# Fitting a minibinder to a bacterial four helix bundle

Our target is a bacterial four helix bundle protein, or possibly one domain of it. The site lies along its helices and mixes charged side chains with small and hydrophobic ones.

Target sequence: MKENLLKEKSTKFAIRIINLYKYLRDCKKETILSKQILRSGTSIGANIREAIYAESHLDFIHKYSISQKECSETEYWLYLLQQTEYISDEQYESINTDCLEILKLLTATIVKLKNNGNIP

Our starting minibinder, 69 residues long: MSEEEKKKLASKIVNDYSDEIRKKLGGKNSEEDIEGVKDAFRDLLLDQANKDGSEESLRKKVRNLIDAL

Folding the sequences together gives this model.
């Protein structure tokens, strides 16, 4: 079920990131980091969905790893937005929690797949 | 494929899917909002083109981006 949960959570997160982009652009007049986070935040779910069509376990792990990198990048942009006070501590914690939850699910799936090849 | 050719192809493909992107984002998003998302998708398609620049590959990428909304 983890793949369905990841698809659901990453779609909700992408929509949340689009709304964050709109808020930063319109209310905060921030247009540089907001474009970066829009790119990284919407890429997460796309790579999860690409993994459905993976040709091998290694290709599947690769697609999920790309999503992990996009999660890490998104976390960095959120941190910079907080540290520069473009978003509040409360906004940061809420959005970053969603990002880290997706990252944890991706990591757990990759570990499980790698261990399946190594379990005696 | 040159960088200019990649940019042209990415733009063409994102534009081909403009109505679907607009529909997926819904009526609560302005044209500026939609264009911002399209710009992000063009950048992501450029990244894909550096790996596999075929039109089929780029259309699959934009399909997955849209489906993830």
């Amino acid at each position: 079920m983890k793949e369905n949960l990841l698809k659901e959570k990453s779609t909700k997160f992408a929509i949340r990131i689009i709304n964050l982009y709109k808020y930063l652009r319109d209310c905060k007049k921030e247009t540089i980091l907001s474009k970066q986070i829009l790119r990284s935040g919407t890429s997460i779910g796309a790579n999860i969905r690409e993994a459905i069509y993976a040709e091998s376990h290694l290709d599947f792990i690769h697609k999920y790893s790309i999503s992990q990198k996009e999660c890490s990048e998104t976390e960095y942009w959120l941190y910079l937005l907080q540290q520069t006070e473009y978003i509040s501590d409360e906004q940061y914690e809420s959005i970053n929690t969603d990002c880290l939850e997706i990252l944890k699910l991706l990591t757990a799936t990759i570990v499980k797949l790698k261990n399946n090849g190594n379990i005696p | 494929m040159s960088e200019e050719e990649k940019k042209k192809l990415a733009s063409k493909i994102v534009n081909d899917y403009s109505d679907e992107i607009r529909k997926k984002l819904g009526g609560k998003n302005s044209e500026e909002d939609i264009e911002g998302v399209k710009d992000a998708f063009r950048d992501l398609l450029l990244d894909q083109a550096n790996k596999d620049g075929s039109e089929e590959s780029l259309r699959k990428k934009v399909r997955n981006l849209i489906d993830a909304l």

Nothing here is measured: structures and outcomes alike are computed.

The binder's second helix runs past target I18, K22, R25, L38 and R39, while its third lies over target G45, A46, R49 and E50. We compare each mutant with the best design so far, which we call the reference.

## 1. K51->Y

Replacing K51 with tyrosine in the binder's second helix gives a mutant that ranks far worse. The lysine has no steady contact with the target, yet with an aromatic ring in its place the binder cannot be positioned reliably. The contacts do not explain this loss, and we keep the starting design.

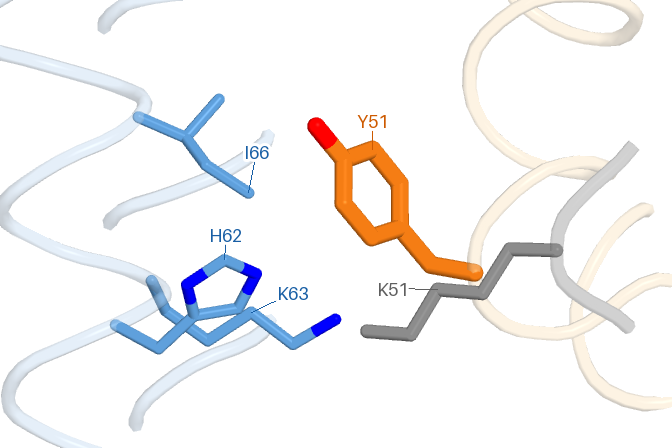
K51->Y, with the old side chain in gray, the new one in orange, and target H62, K63 and I66 in blue. These views use one predicted model apiece and draw its polar contacts as dashes; a bond that most other predictions lack is treated as absent in the text.

## 2. G36->L, D47->W and N64->Y

Together, G36->L, D47->W and N64->Y are predicted to be strongly deleterious. In the reference, binder G36 grazes target Y21 and L38, D47 forms a salt bridge with target R39, and N64 rests against target A46 and E50. The mutant has no convincing binding mode. Added bulk or the lost charge could be responsible, but we cannot single out one substitution.

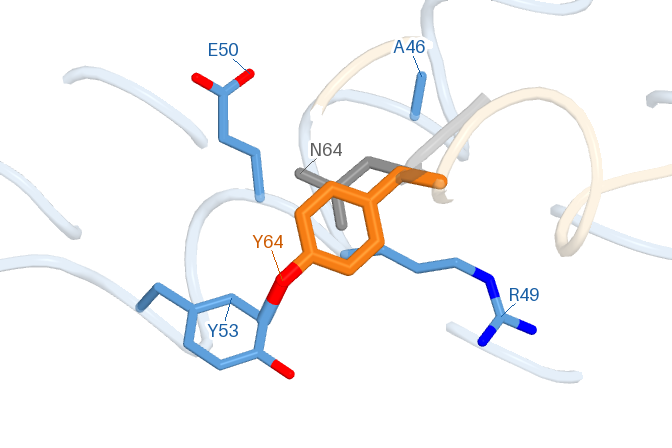
N64->Y beside target A46, R49, E50 and Y53.

## 3. N64->K

With N64->K alone, in the third helix, we expect a much weaker binder. Asparagine lies against target A46 and E50, and you might imagine lysine pairing with that glutamate, but no trustworthy complex emerges. Perhaps the longer, positive side chain sits poorly beside target R49.

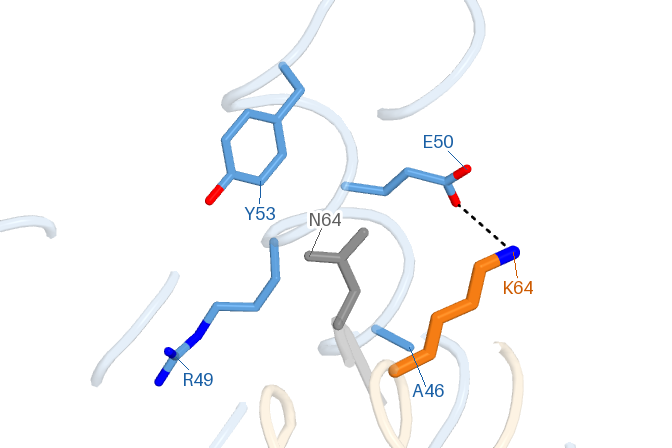
N64->K with target A46, R49, E50 and Y53.

## 4. F41->Y

The substitution F41->Y, which adds a hydroxyl in the second helix, ranks better. Both rings only brush target T42, and elsewhere binder D67 stops packing against target R49, so the contacts offer no clear reason for the gain. We carry Y41 forward in a new reference.

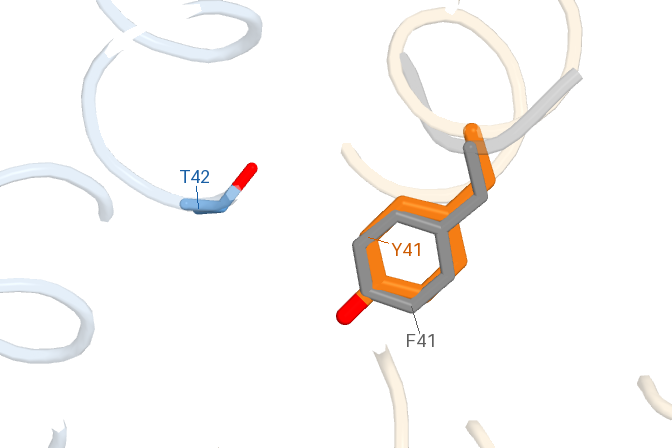
F41->Y next to target T42.

## 5. E32->K

Now we reverse a charge in the second helix with E32->K, and the mutant ranks far better. Glutamate forms a salt bridge with target R25 but sits close to the negative target D26. Lysine trades these relationships, bridging to D26 while lying near the positive R25. Both residues pack against R25 and make a backbone hydrogen bond with it.

Why might the trade help? Binder D33 already pairs with R25 and also lies near D26. Plausibly, a base and an acid complement this mixed patch better than two acids do. The reference now carries K32 and Y41.

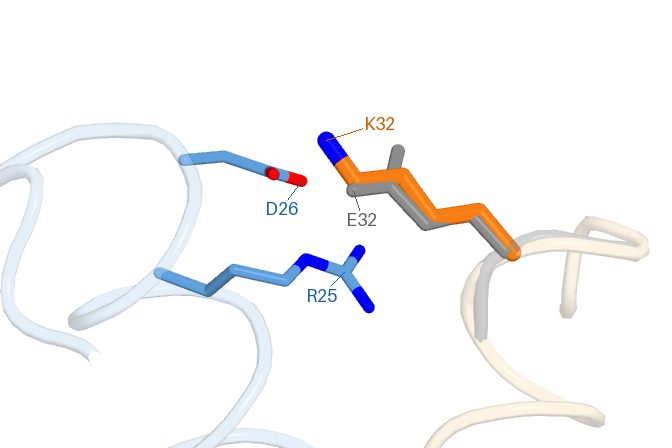
E32->K with target R25 and D26.

## 6. N29->F

In the loop before the second helix, N29->F is predicted to be highly deleterious. Asparagine makes a hydrogen bond to target K22, whereas the phenylalanine mutant cannot be placed with any certainty. Its ring has no equivalent of the amide oxygen, which suggests that a polar partner for K22 matters here.

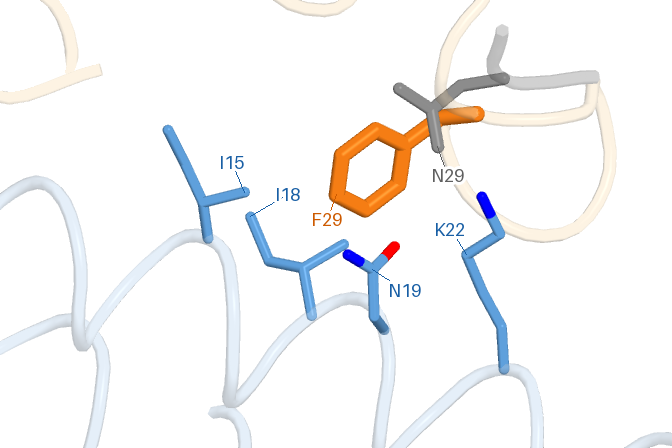
N29->F laid onto the reference pose, with target I15, I18, N19 and K22.

## 7. K32->E, Y41->F and A68->G

Combining K32->E, Y41->F and A68->G ranks far worse. This amounts to the starting design with glycine at 68, and its position on the target is unresolved. It gives up the lysine that pairs with target D26, the hydroxyl on the ring near target T42, and the methyl group of the alanine lying on target G45. This mutant alone cannot divide the blame.

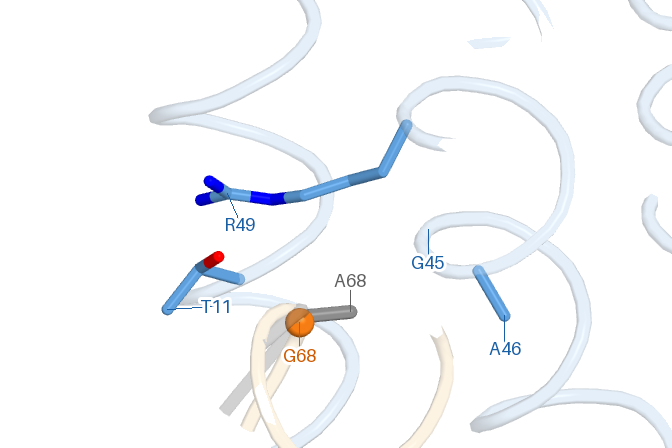
A68->G overlaid on the reference pose, with target T11, G45, A46 and R49.

## 8. A68->G

Taken by itself, A68->G is expected to give a much weaker binder. At this end of the third helix, the backbone hydrogen bond to target T11 survives, but the packing against target G45 disappears. A glycine leaves a shallow hollow on a helix surface, and the binder's methyl group probably fills the one at G45. Glycine may also loosen the binder's own helix.

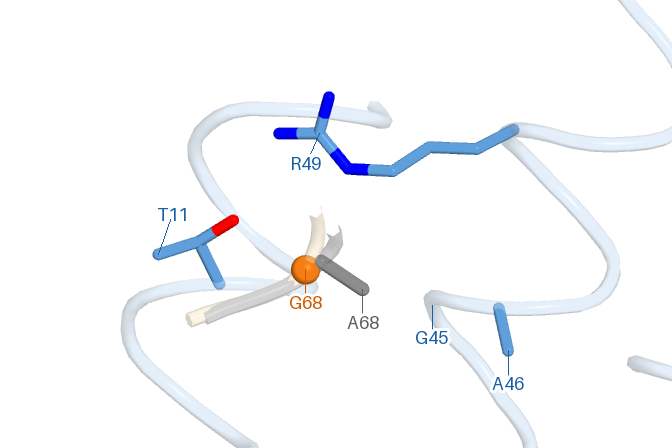
A68->G near target T11, G45, A46 and R49.

## 9. A40->W

Midway along the second helix, A40->W ranks far worse. Alanine nestles against target L38 and R39. With tryptophan, the binder adopts a different pose, where the new side chain meets target N19, L20, Y23, Q91 and I95 and hydrogen bonds to Q91. Notice that these contacts lie outside our site. The likely reading is that the ring cannot fit where alanine sits.

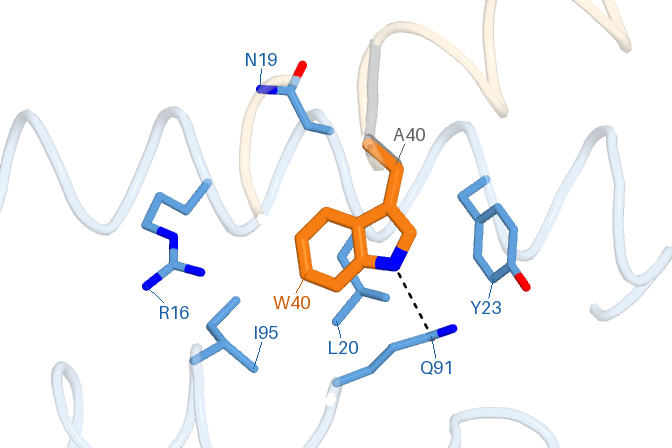
A40->W with the old binder laid onto the new pose, showing target N19, L20, Y23, Q91 and I95.

## 10. D33->Y, K61->H and L65->D

The combination of D33->Y, K61->H and L65->D is predicted to be severely deleterious. In the reference, binder D33 forms salt bridges with target K22 and R25, K61 hydrogen bonds to target N47, and L65 covers target A46. The mutant finds no dependable placement. It removes an acid, shortens a hydrogen bond donor and puts charge at a hydrophobic contact, and any of these could hurt.

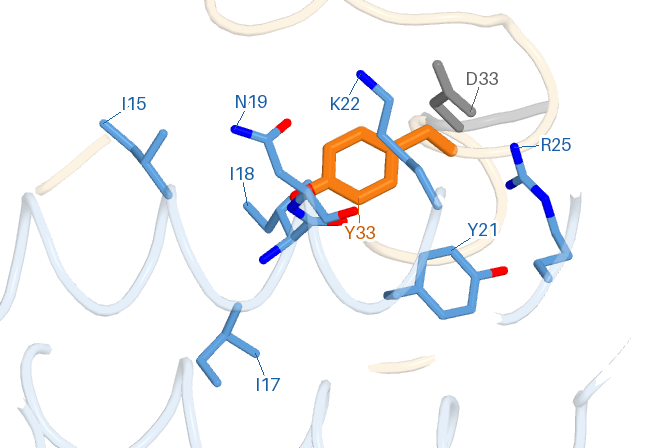
D33->Y superimposed on the reference pose, with target I18, Y21, K22 and R25 among its neighbours.

## 11. D47->Q, N64->F and A68->W

A mutant carrying D47->Q, N64->F and A68->W is expected to be a far weaker binder. It loses the charge that pairs with target R39, and it puts large rings where N64 meets target A46 and E50 and where A68 meets target T11 and G45. Crowding is plausible, but we have no credible complex to inspect and cannot separate the effects.

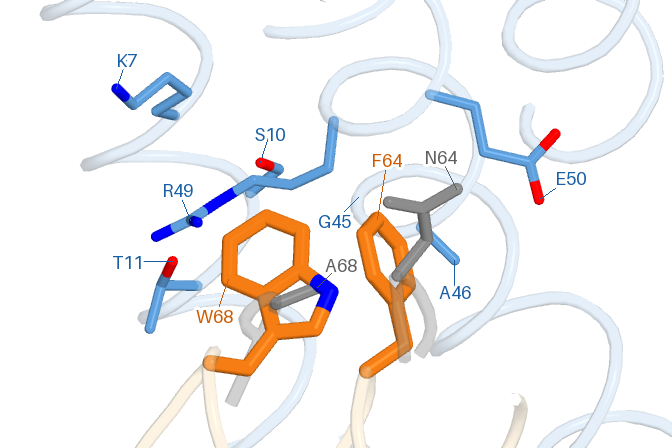
A68->W and N64->F, with target residues including T11, G45, A46, R49 and E50.

## 12. D47->N

Changing an acid to its amide with D47->N ranks far worse. Aspartate, on the second helix, forms a salt bridge with target R39, while asparagine holds no lasting contact with the target. Because the two are nearly the same size, the lost negative charge is the likeliest cause.

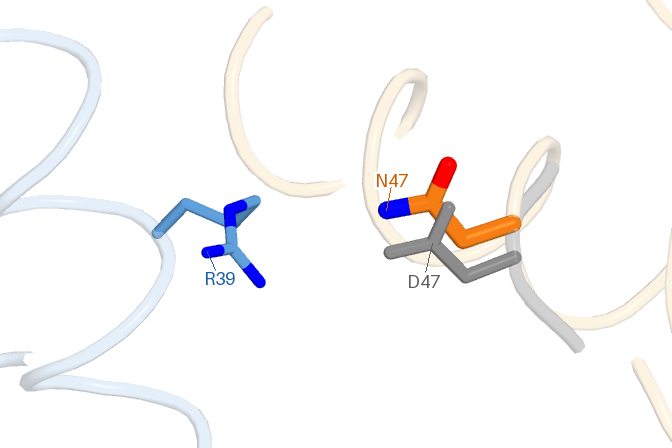
D47->N beside target R39.

## 13. E20->S, Y41->F and V62->I

Next come E20->S, Y41->F and V62->I, one in each binder helix, and jointly they are predicted to be beneficial. Positions 20 and 62 have no steady target contact before or after, and position 41 still only skims target T42.

The new packing appears elsewhere: binder K60 meets target Y53, and binder N64 and D67 both lean on target R49. The third helix may settle differently, though no single substitution can take the credit. This becomes our reference, with S20, K32 and I62, and with phenylalanine restored at 41.

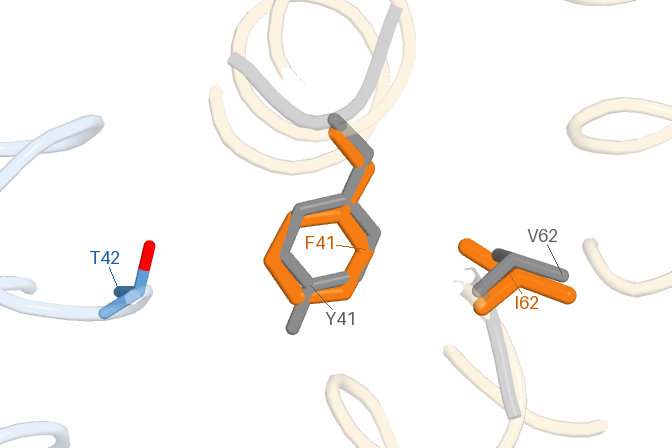
Y41->F and V62->I, shown with target T42.

## 14. A68->L

Against this reference, A68->L ranks far worse. Alanine now touches both target G45 and R49 while keeping its backbone hydrogen bond to target T11. With leucine, the binding mode is uncertain. The helices probably approach too closely here to admit a larger side chain, even a hydrophobic one.

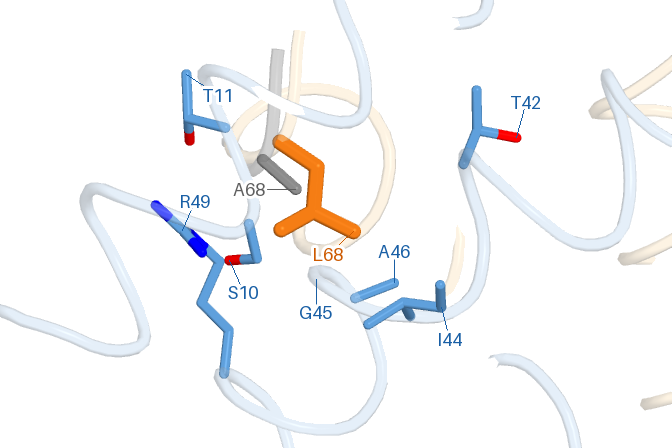
A68->L laid onto the reference pose, with target residues including T11, G45, A46 and R49.

## 15. L65->Y

We expect a much weaker binder from L65->Y, in the third helix. Leucine makes a hydrophobic contact with target A46, and the tyrosine mutant settles into no clear arrangement. A longer, rigid ring with a polar tip may fit this spot poorly.

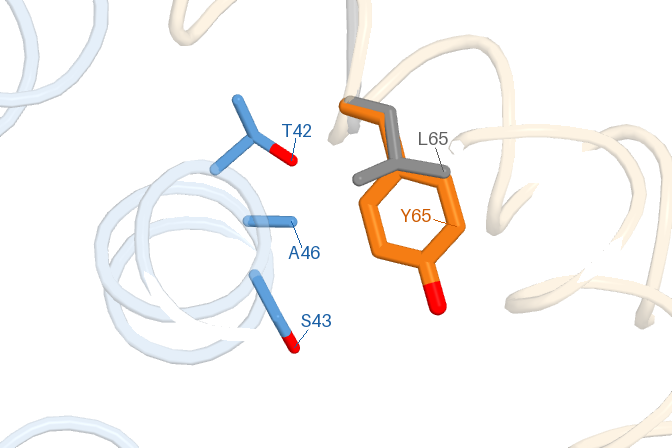
L65->Y overlaid on the reference pose, with target T42, S43 and A46.

## 16. A68->D

Introducing an acid with A68->D is predicted to be strongly deleterious. Alanine's packing partners are target G45 and R49, so a salt bridge to the arginine seems conceivable, yet no reliable complex results. Aspartate may be too large, or too costly to strip of water against G45.

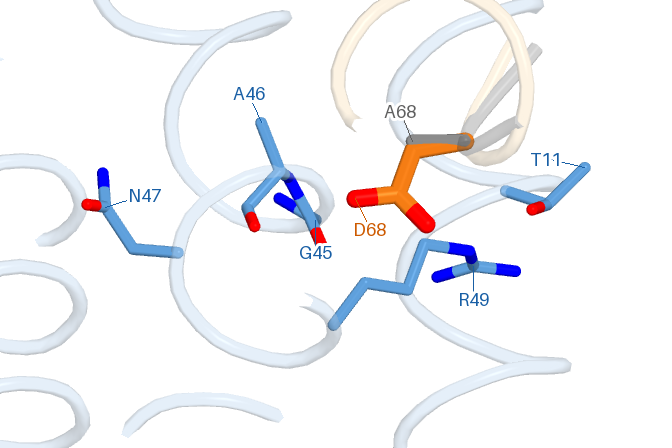
A68->D placed on the reference pose, with target T11, G45, A46, N47 and R49.

## 17. F41->I

The mutant with F41->I ranks far worse. Phenylalanine has only a glancing contact with target T42, so the contacts hardly explain why isoleucine leaves the binder's placement in doubt. Since both phenylalanine and tyrosine are tolerated, an aromatic ring may support the binder's own fold in a way that branched isoleucine cannot.

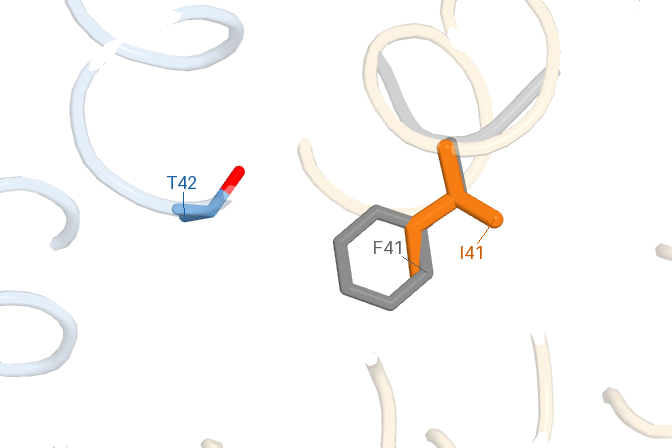
F41->I superimposed on the reference pose, beside target T42.

## What this target wants

The best design overall is mutant 13: MSEEEKKKLASKIVNDYSDSIRKKLGGKNSEKDIEGVKDAFRDLLLDQANKDGSEESLRKKIRNLIDAL

It differs from the start by E20->S, E32->K and V62->I, ranks far better, and has a confidently predicted interface.

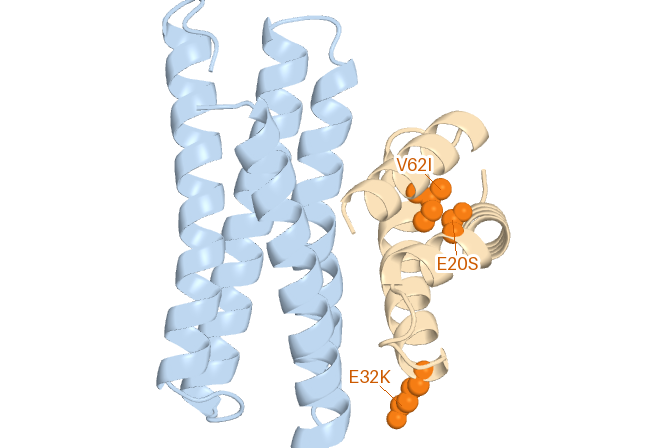
The whole final complex, with the target pale blue, the binder pale orange, and side chains that differ from the start as orange spheres.

So what should we take away? Around target K22, R25 and D26, the predictions favor matched polar partners: binder N29 for a hydrogen bond, an acid at 33, and lysine at 32. They also favor an acid facing target R39. Binder D47 fills that role in earlier references, where neutralizing it is costly; the final design retains D47, but its modelled salt bridge comes from binder D43.

Where the helices meet closely, the predictions favor alanine at binder 40 and 68. At 68, glycine appears too small, while leucine and aspartate appear too large or too polar. Binder V37, L44 and L65 supply hydrophobic packing, and K60, K61, N64 and D67 engage the polar patch of target N47, R49, E50 and Y53.

The predictions argue against large rings at binder 29, 40 and 65, and against lysine at 64. Residues with little or no target contact deserve care too: the favored designs keep an aromatic ring at 41, and lysine rather than tyrosine at 51.